Engineer: A lysine at the entrance to a proline-rich loop marks this site on the histone acetyltransferase Rv0428c-like SH3 domain-containing protein from Actinomycetes.

The target is: MTAPVRLLQSLPQGTRVVVRYRIGGQLTDALGDLIALDTDSCTVRTRRGDTVVPLTDVTAAKPVPPAPPRRAPRAL

The starting nanobody is: QVQLVESGGGLVQAGGSLRLSCAASGFTSDDYATYWYRQAPGKEREWVAAINWKGDFIRYADSVKGRFTISRDNAKNTVYLQMNSLKPEDTAVYYCNVDEYSRDGSLKDYWGQGTQVTVSA

This is the structural model for those sequences.
């Protein structure tokens, strides 16, 4: 079990996180709410939808501050 | 042109204290969070603590809760890590990390060179 996976397991459900993971030859970030964590994957609810990340692909994770309040119309 | 400089590391006996500093320059906005990480020899780099610009978001890894305190001095653009009750297990290179998030959720991050902390028994 890797350090970023141990971190994710320690966080309360719904904690806002960034999860950095490998997809193909590149690193990508999932930024959003940690809504699920099972033995093989975690799910991050992002602005663009839910991202399921295999734990073996996770290279880093950390809790992040809440997004700043939006001032423009949110219905866009 | 973003620069992060850690300082304050050194050799200390178990039970002792150190204060690390992360001085930041080159940022054009205040909308960022600062993190401390550490990496012991032969181990993965692990997150230790976080603070946002306002100081109203503060988080710690379980292994350091109650012993380490993160704080900031915005006049000096510096983040501190006060490390008390140090244990040999805290021996590592400590890194300062700053994240900038774009509005679309992408991440641009910056790292310092690190400062060595060695805790002897």
């Amino acid at each position: 079990m890797t350090a970023p996976v141990r971190l994710l397991q320690s966080l309360p459900q719904g904690t806002r996180v960034v999860v950095r993971y490998r997809i193909g030859g590149q690193l990508t970030d999932a930024l959003g709410d940690l809504i699920a964590l099972d033995t093989d994957s975690c799910t991050v609810r992002t602005r663009r939808g839910d991202t399921v990340v295999p734990l073996t692909d996770v290279t880093a994770a950390k809790p992040v501050p809440p997004a700043p309040p939006r001032r423009a119309p949110r219905a866009l | 042109q973003v620069q992060l400089v850690e300082s304050g590391g050194g050799l200390v006996q178990a039970g002792g204290s150190l204060r690390l500093s992360c001085a930041a320059s080159g940022f054009t906005s205040d909308d960022y969070a600062t993190y401390w990480y550490r990496q012991a020899p032969g181990k993965e780099r692990e997150w230790v603590a976080a603070i946002n610009w306002k100081g109203d978001f503060i988080r710690y890894a379980d292994s350091v809760k109650g012993r380490f305190t993160i704080s900031r001095d915005n006049a000096k653009n510096t983040v501190y890590l006060q490390m008390n009750s140090l244990k040999p297990e805290d021996t590592a290179v400590y890194y300062c990390n700053v994240d900038e998030y774009s509005r679309d959720g992408s991440l641009k991050d910056y790292w310092g060179q690190g400062t060595q902390v060695t805790v002897s028994a």

Analyst: Every verdict here is computed from predicted structures, with nothing measured. Numbering is sequential along each chain, not an antibody scheme. All mutations are in the binder, and each step is compared with the parent sequence, the best design so far.

Engineer: What do A33V in CDR1 and D104S in CDR3 do?

Analyst: Predicted affinity decreases. Ala33 rests on target Pro65, while Asp104 grazes target Arg47. The variant has no reliable pose, so the cause is unclear.

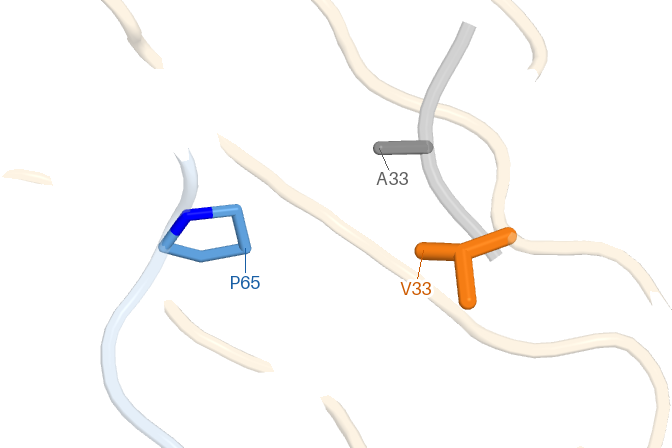
A33V beside target Pro65, with the old side chain gray, the new one orange and target residues blue. These views use one predicted model apiece and draw its polar contacts as dashes; a bond that most other predictions lack is treated as absent in the text.

Engineer: And Y35W in CDR1 with Y101K in CDR3?

Analyst: The pair ranks lower. Tyr35 lies against target Lys62 and hydrogen-bonds to the target's Pro63 backbone, while Tyr101 covers target Leu31 and Val64. Lysine may suit that nonpolar patch poorly, but neither replacement can be placed with confidence.

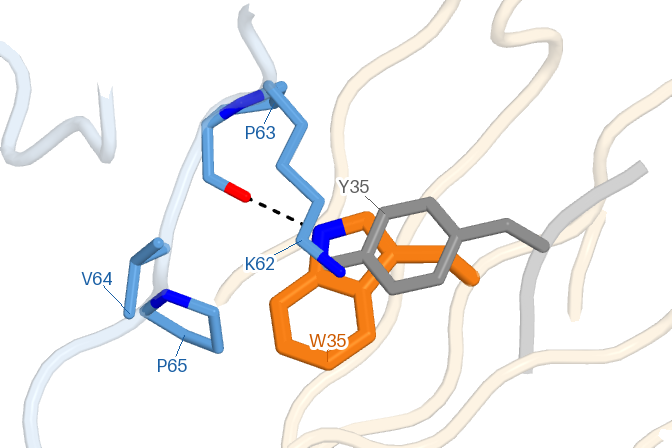
Y35W with target Lys62 through Pro65.

Engineer: What about Y35R and Y101P?

Analyst: They are predicted to be harmful. Two aromatic contact residues go, and arginine might repel target Lys62, though no dependable pose supports that inference.

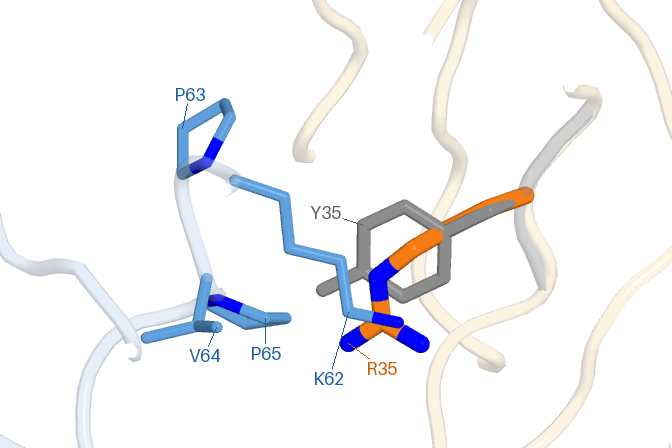
Y35R overlaid on the parent pose, with target Lys62 through Pro65.

Engineer: How do F57Y and R59E fare in CDR2?

Analyst: They rank lower. Phe57 spans target Pro63 through Pro66, and Arg59 meets target Pro63. With the new pose uncertain, the added hydroxyl and the reversed charge both remain suspects.

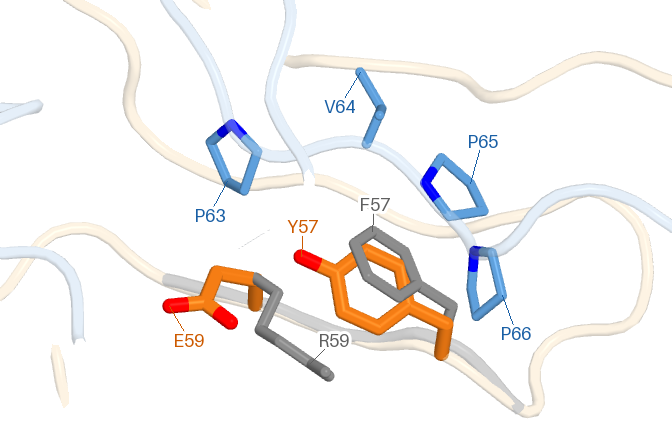
F57Y and R59E overlaid on the parent pose, with target Pro63 through Pro66.

Engineer: And D109E alone, in CDR3?

Analyst: It is predicted to be neutral and is not kept. Asp109 forms a salt bridge with target Arg20. Glutamate preserves the charge, but the model is too uncertain to show whether the bridge survives.

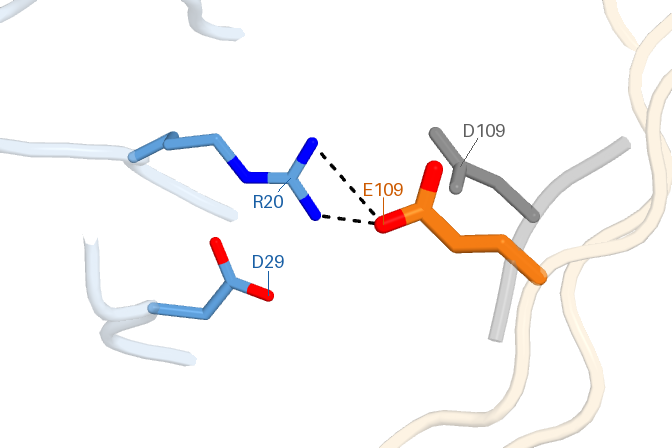
D109E with target Arg20 and Asp29.

Engineer: What does N52P do in CDR2?

Analyst: It decreases predicted affinity. Asn52 sits against target Pro65. Proline restricts the backbone and could distort the binder's loop, although the variant's placement is unresolved.

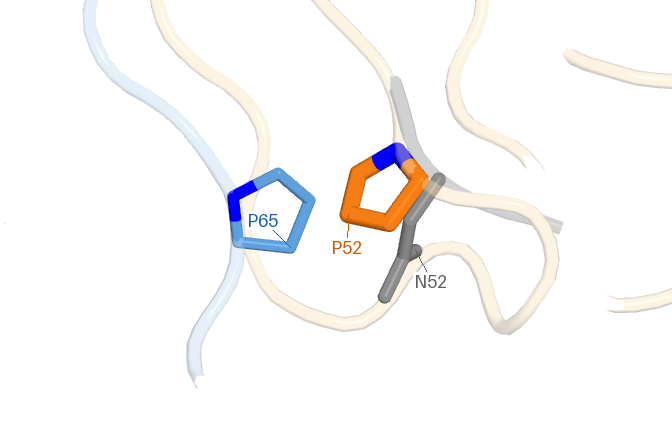
N52P beside target Pro65.

Engineer: How about F57W with G105E in CDR3?

Analyst: Predicted affinity increases, and both join the parent sequence. Trp57 covers target Pro63 through Pro66 as phenylalanine does, and Glu105, like glycine, only skims target Leu31. Binder Tyr37, Arg59 and Arg103 lose contacts. A broader ring may fit the prolines better, or the acid may suit this arginine-rich target; the step cannot separate them.

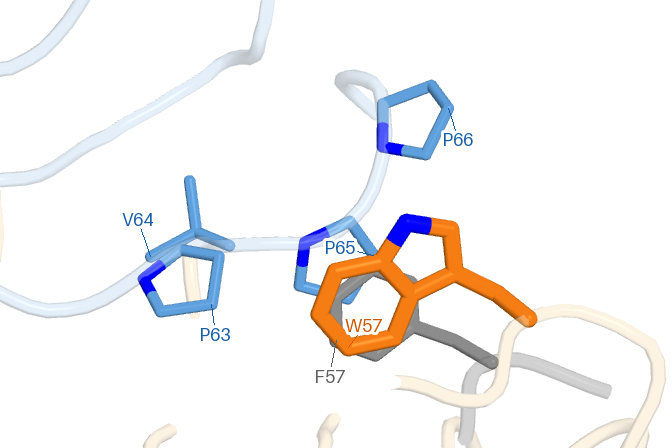
F57W with target Pro63 through Pro66.

Engineer: What comes of R59Y and Y101R?

Analyst: The combination is predicted to be deleterious. Position 59 trades a faint touch on target Pro63 for packing against target Thr15. Position 101 gives up target Pro65, its current partner, and puts a positive charge near target Arg16, plausibly causing repulsion.

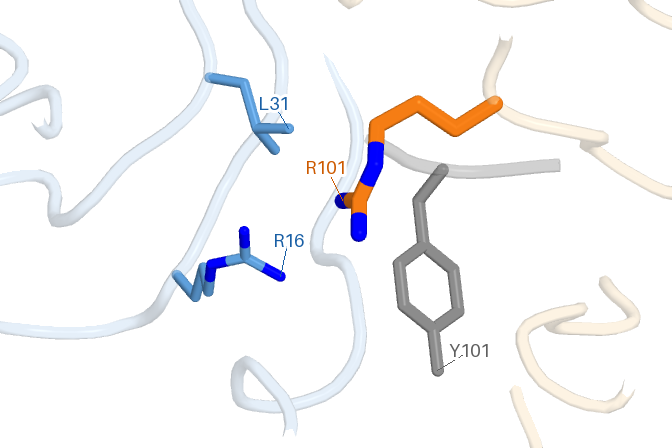
Y101R with target Arg16 and Leu31, the old binder overlaid on the new pose.

Engineer: And D99L by itself, in CDR3?

Analyst: It is predicted to be beneficial and carries forward. Asp99 forms a salt bridge with target Lys62, whereas Leu99 only brushes that lysine and target Val64. The pose shifts: binder Tyr101 leaves target Pro65, while binder Tyr32 settles on target Val64 and hydrogen-bonds to target Arg16 and the Pro65 backbone. Those gains may outweigh the bridge.

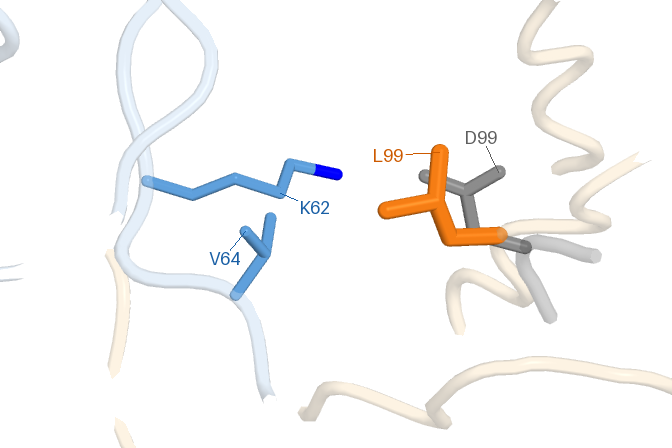
D99L with target Lys62 and Val64.

Engineer: What about D31N in CDR1 with Y101N?

Analyst: This variant ranks lower. Position 31 has no stable contact either way, and Asn101 loses tyrosine's packing on target Pro68. Binder Tyr32 also leaves target Val64. New contacts, including a salt bridge from binder Glu105 to target Arg48, apparently fail to compensate.

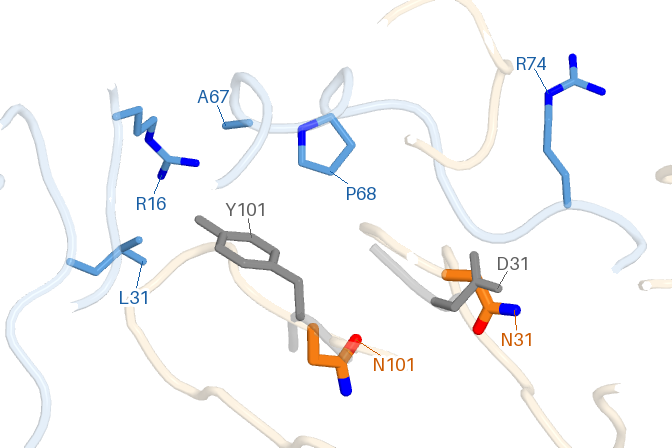
Y101N and D31N with target Arg16, Leu31, Ala67, Pro68 and Arg74.

Engineer: And A33V paired with L107P in CDR3?

Analyst: Predicted affinity decreases. Val33 keeps alanine's contact with target Pro65, but Pro107 reaches only target Val18, where leucine also covers target Leu31. Binder Tyr32 loses its hydrogen bonds and packing, which may cost more than binder Asp109 gains by pairing with target Lys62.

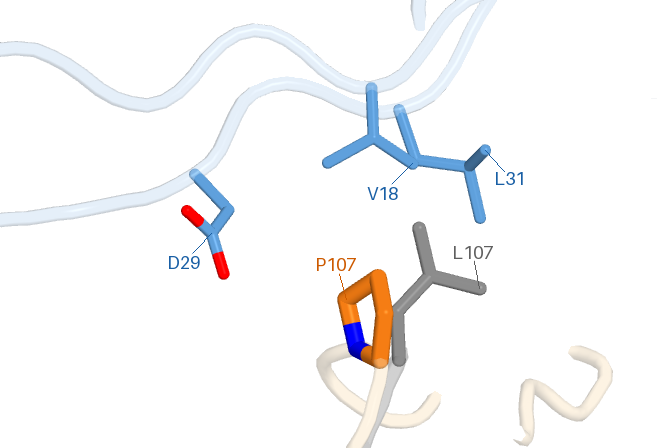
L107P with target Val18, Asp29 and Leu31.

Engineer: How does Y35G fare with W53E in CDR2?

Analyst: The pair is predicted to be harmless, and the parent sequence stays. Gly35 loses tyrosine's contacts with target Lys62 and Pro63, and Glu53 loses a glancing touch on target Pro68. Binder Trp47 and Arg59 pick up that lysine and Pro63 respectively, perhaps compensating. In this combination, Tyr35 appears dispensable.

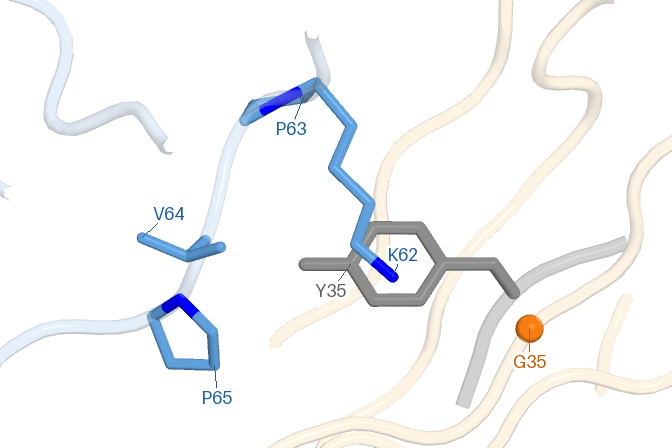
Y35G with target Lys62 through Pro65.

Engineer: What about W53R and its neighbour K54D?

Analyst: They rank higher and are both kept. Trp53 only grazes target Pro68, and Lys54, Arg53 and Asp54 make no lasting contact with the target. The contacts do not explain this gain.

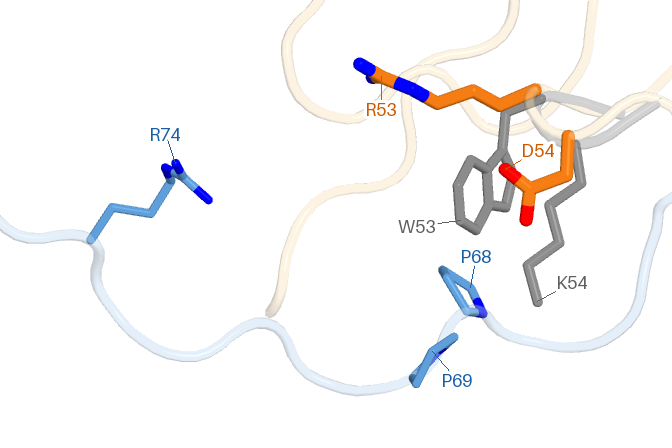
W53R and K54D with target Pro68, Pro69 and Arg74.

Engineer: And D30Q in CDR1 with W57L?

Analyst: Predicted affinity decreases sharply. In the parent sequence, Asp30 forms a salt bridge with target Arg71, and Trp57 lies along target Pro63 through Pro66. Losing either the charge or the broad ring could matter, but the variant has no trustworthy pose.

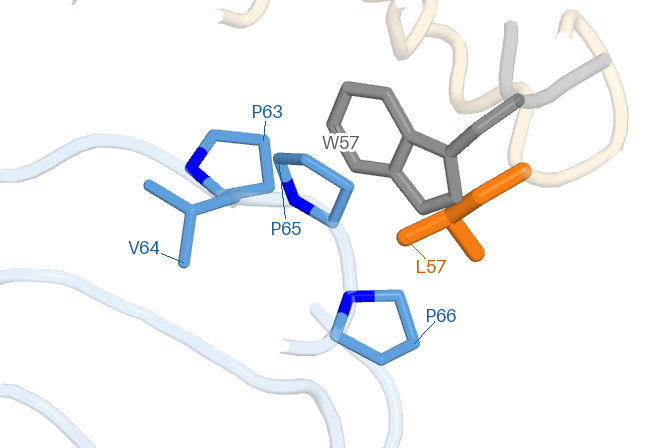
W57L with target Pro63 through Pro66.

Engineer: What do Y35D and Y101R do?

Analyst: Together they are predicted to be harmful. Asp35 gains a salt bridge with target Lys62 but loses the hydrogen bond to target Pro63. Arg101 abandons target Leu31 and Pro68, the pose shifts, and binder Tyr32 loses its contacts. The new charge pair seems too little in return.

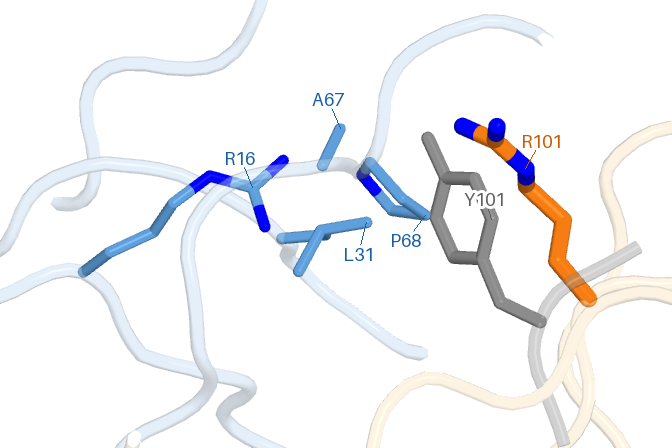
Y101R with target Arg16, Leu31, Ala67 and Pro68.

Engineer: How about S29P in CDR1 with L107H?

Analyst: That design ranks lower. Position 29 has no steady contact before or after. His107 retains target Val18 and Leu31 and adds a hydrogen bond to target Asp29. However, binder Tyr32 again lets go of target Arg16, Val64 and Pro65, a possible cause.

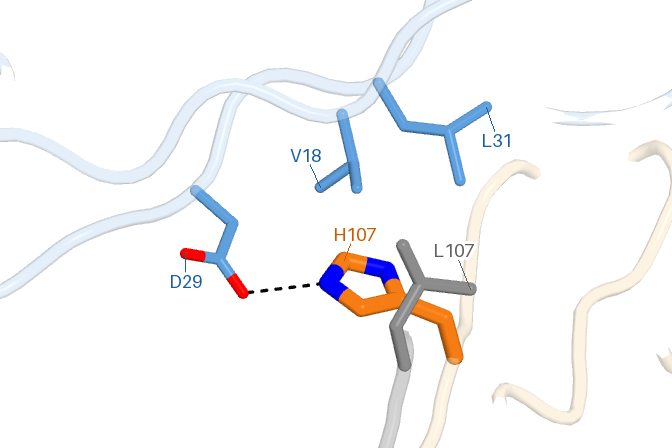
L107H with target Val18, Asp29 and Leu31.

Engineer: And D31Y with Y101I?

Analyst: They are predicted to be helpful and enter the parent sequence. Where Asp31 has no stable contact, Tyr31 lies along target Pro65 through Pro68 and hydrogen-bonds to target Arg16 and the Pro65 and Ala67 backbone. It seems to take over from binder Tyr32, which loses its bonds. Ile101 merely skims target Leu31 and Val64, replacing tyrosine's packing on target Leu31 and Pro68. Binder Glu105 and Asp109 also gain salt bridges to target Arg16 and Lys62 respectively. Neither mutation can be credited alone.

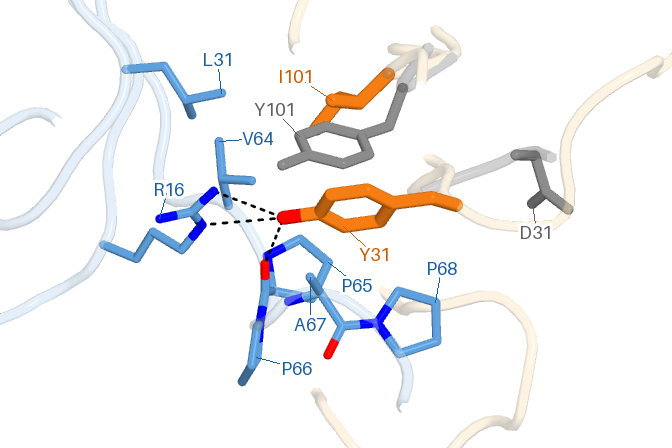
D31Y and Y101I with target Arg16, Leu31 and Val64 through Pro68, the old binder overlaid on the new pose.

Engineer: What about Y32L in CDR1 with E105P?

Analyst: The variant ranks far lower. Leu32 packs against target Val64 and Pro65, where tyrosine only brushes the proline. Pro105, however, loses glutamate's salt bridges to target Arg16 and Arg47 and its packing, scarcely reaching target Arg48. Binder Tyr31 also loses target Arg16 and Pro65, so a disrupted polar network is a plausible cause.

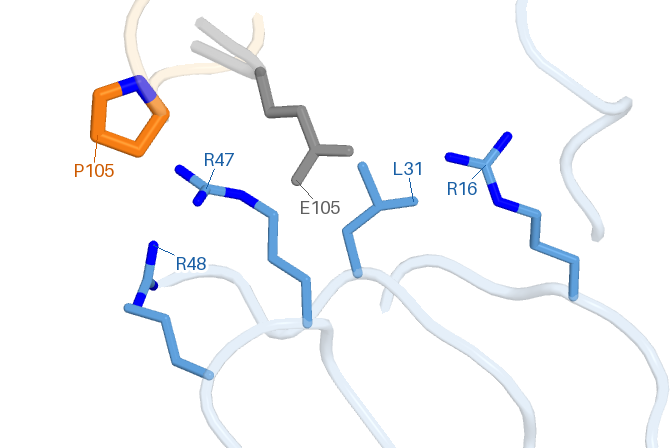
E105P with target Arg16, Leu31, Arg47 and Arg48.

Engineer: Which design ranks highest overall?

Analyst: The one carrying D31Y, W53R, K54D, F57W, D99L, Y101I and G105E. It ranks far above the start, with a confidently predicted interface.

Its sequence is: QVQLVESGGGLVQAGGSLRLSCAASGFTSDYYATYWYRQAPGKEREWVAAINRDGDWIRYADSVKGRFTISRDNAKNTVYLQMNSLKPEDTAVYYCNVLEISRDESLKDYWGQGTQVTVSA

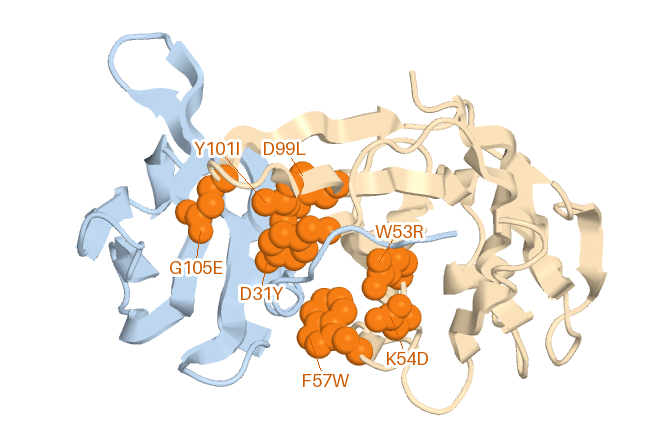
The final complex, with the target pale blue, the binder pale orange and side chains that differ from the start as orange spheres.

Engineer: So what does this target want from a binder?

Analyst: The predictions favor aromatic rings along the target's Pro63 to Pro68 stretch, where they can lie against prolines. Binder Trp57 and Tyr31 supply these, with the tyrosine also bonding to backbone and target Arg16. Binder Ala33, Tyr35, Trp47 and Asn52 add packing. Acids at binder positions 105 and 109 meet the target's Arg16, Arg47 and Lys62, and binder Leu107 covers target Val18.

At binder position 99, leucine is favored over aspartate despite the lost salt bridge, the only gain traced to a single mutation. The predictions disfavor proline at binder position 52. On the weaker evidence of paired mutations, they also disfavor proline at 105 or 107, leucine at 57, positive charge at 101, and losing the tyrosine link between target Arg16 and Pro65 without a replacement.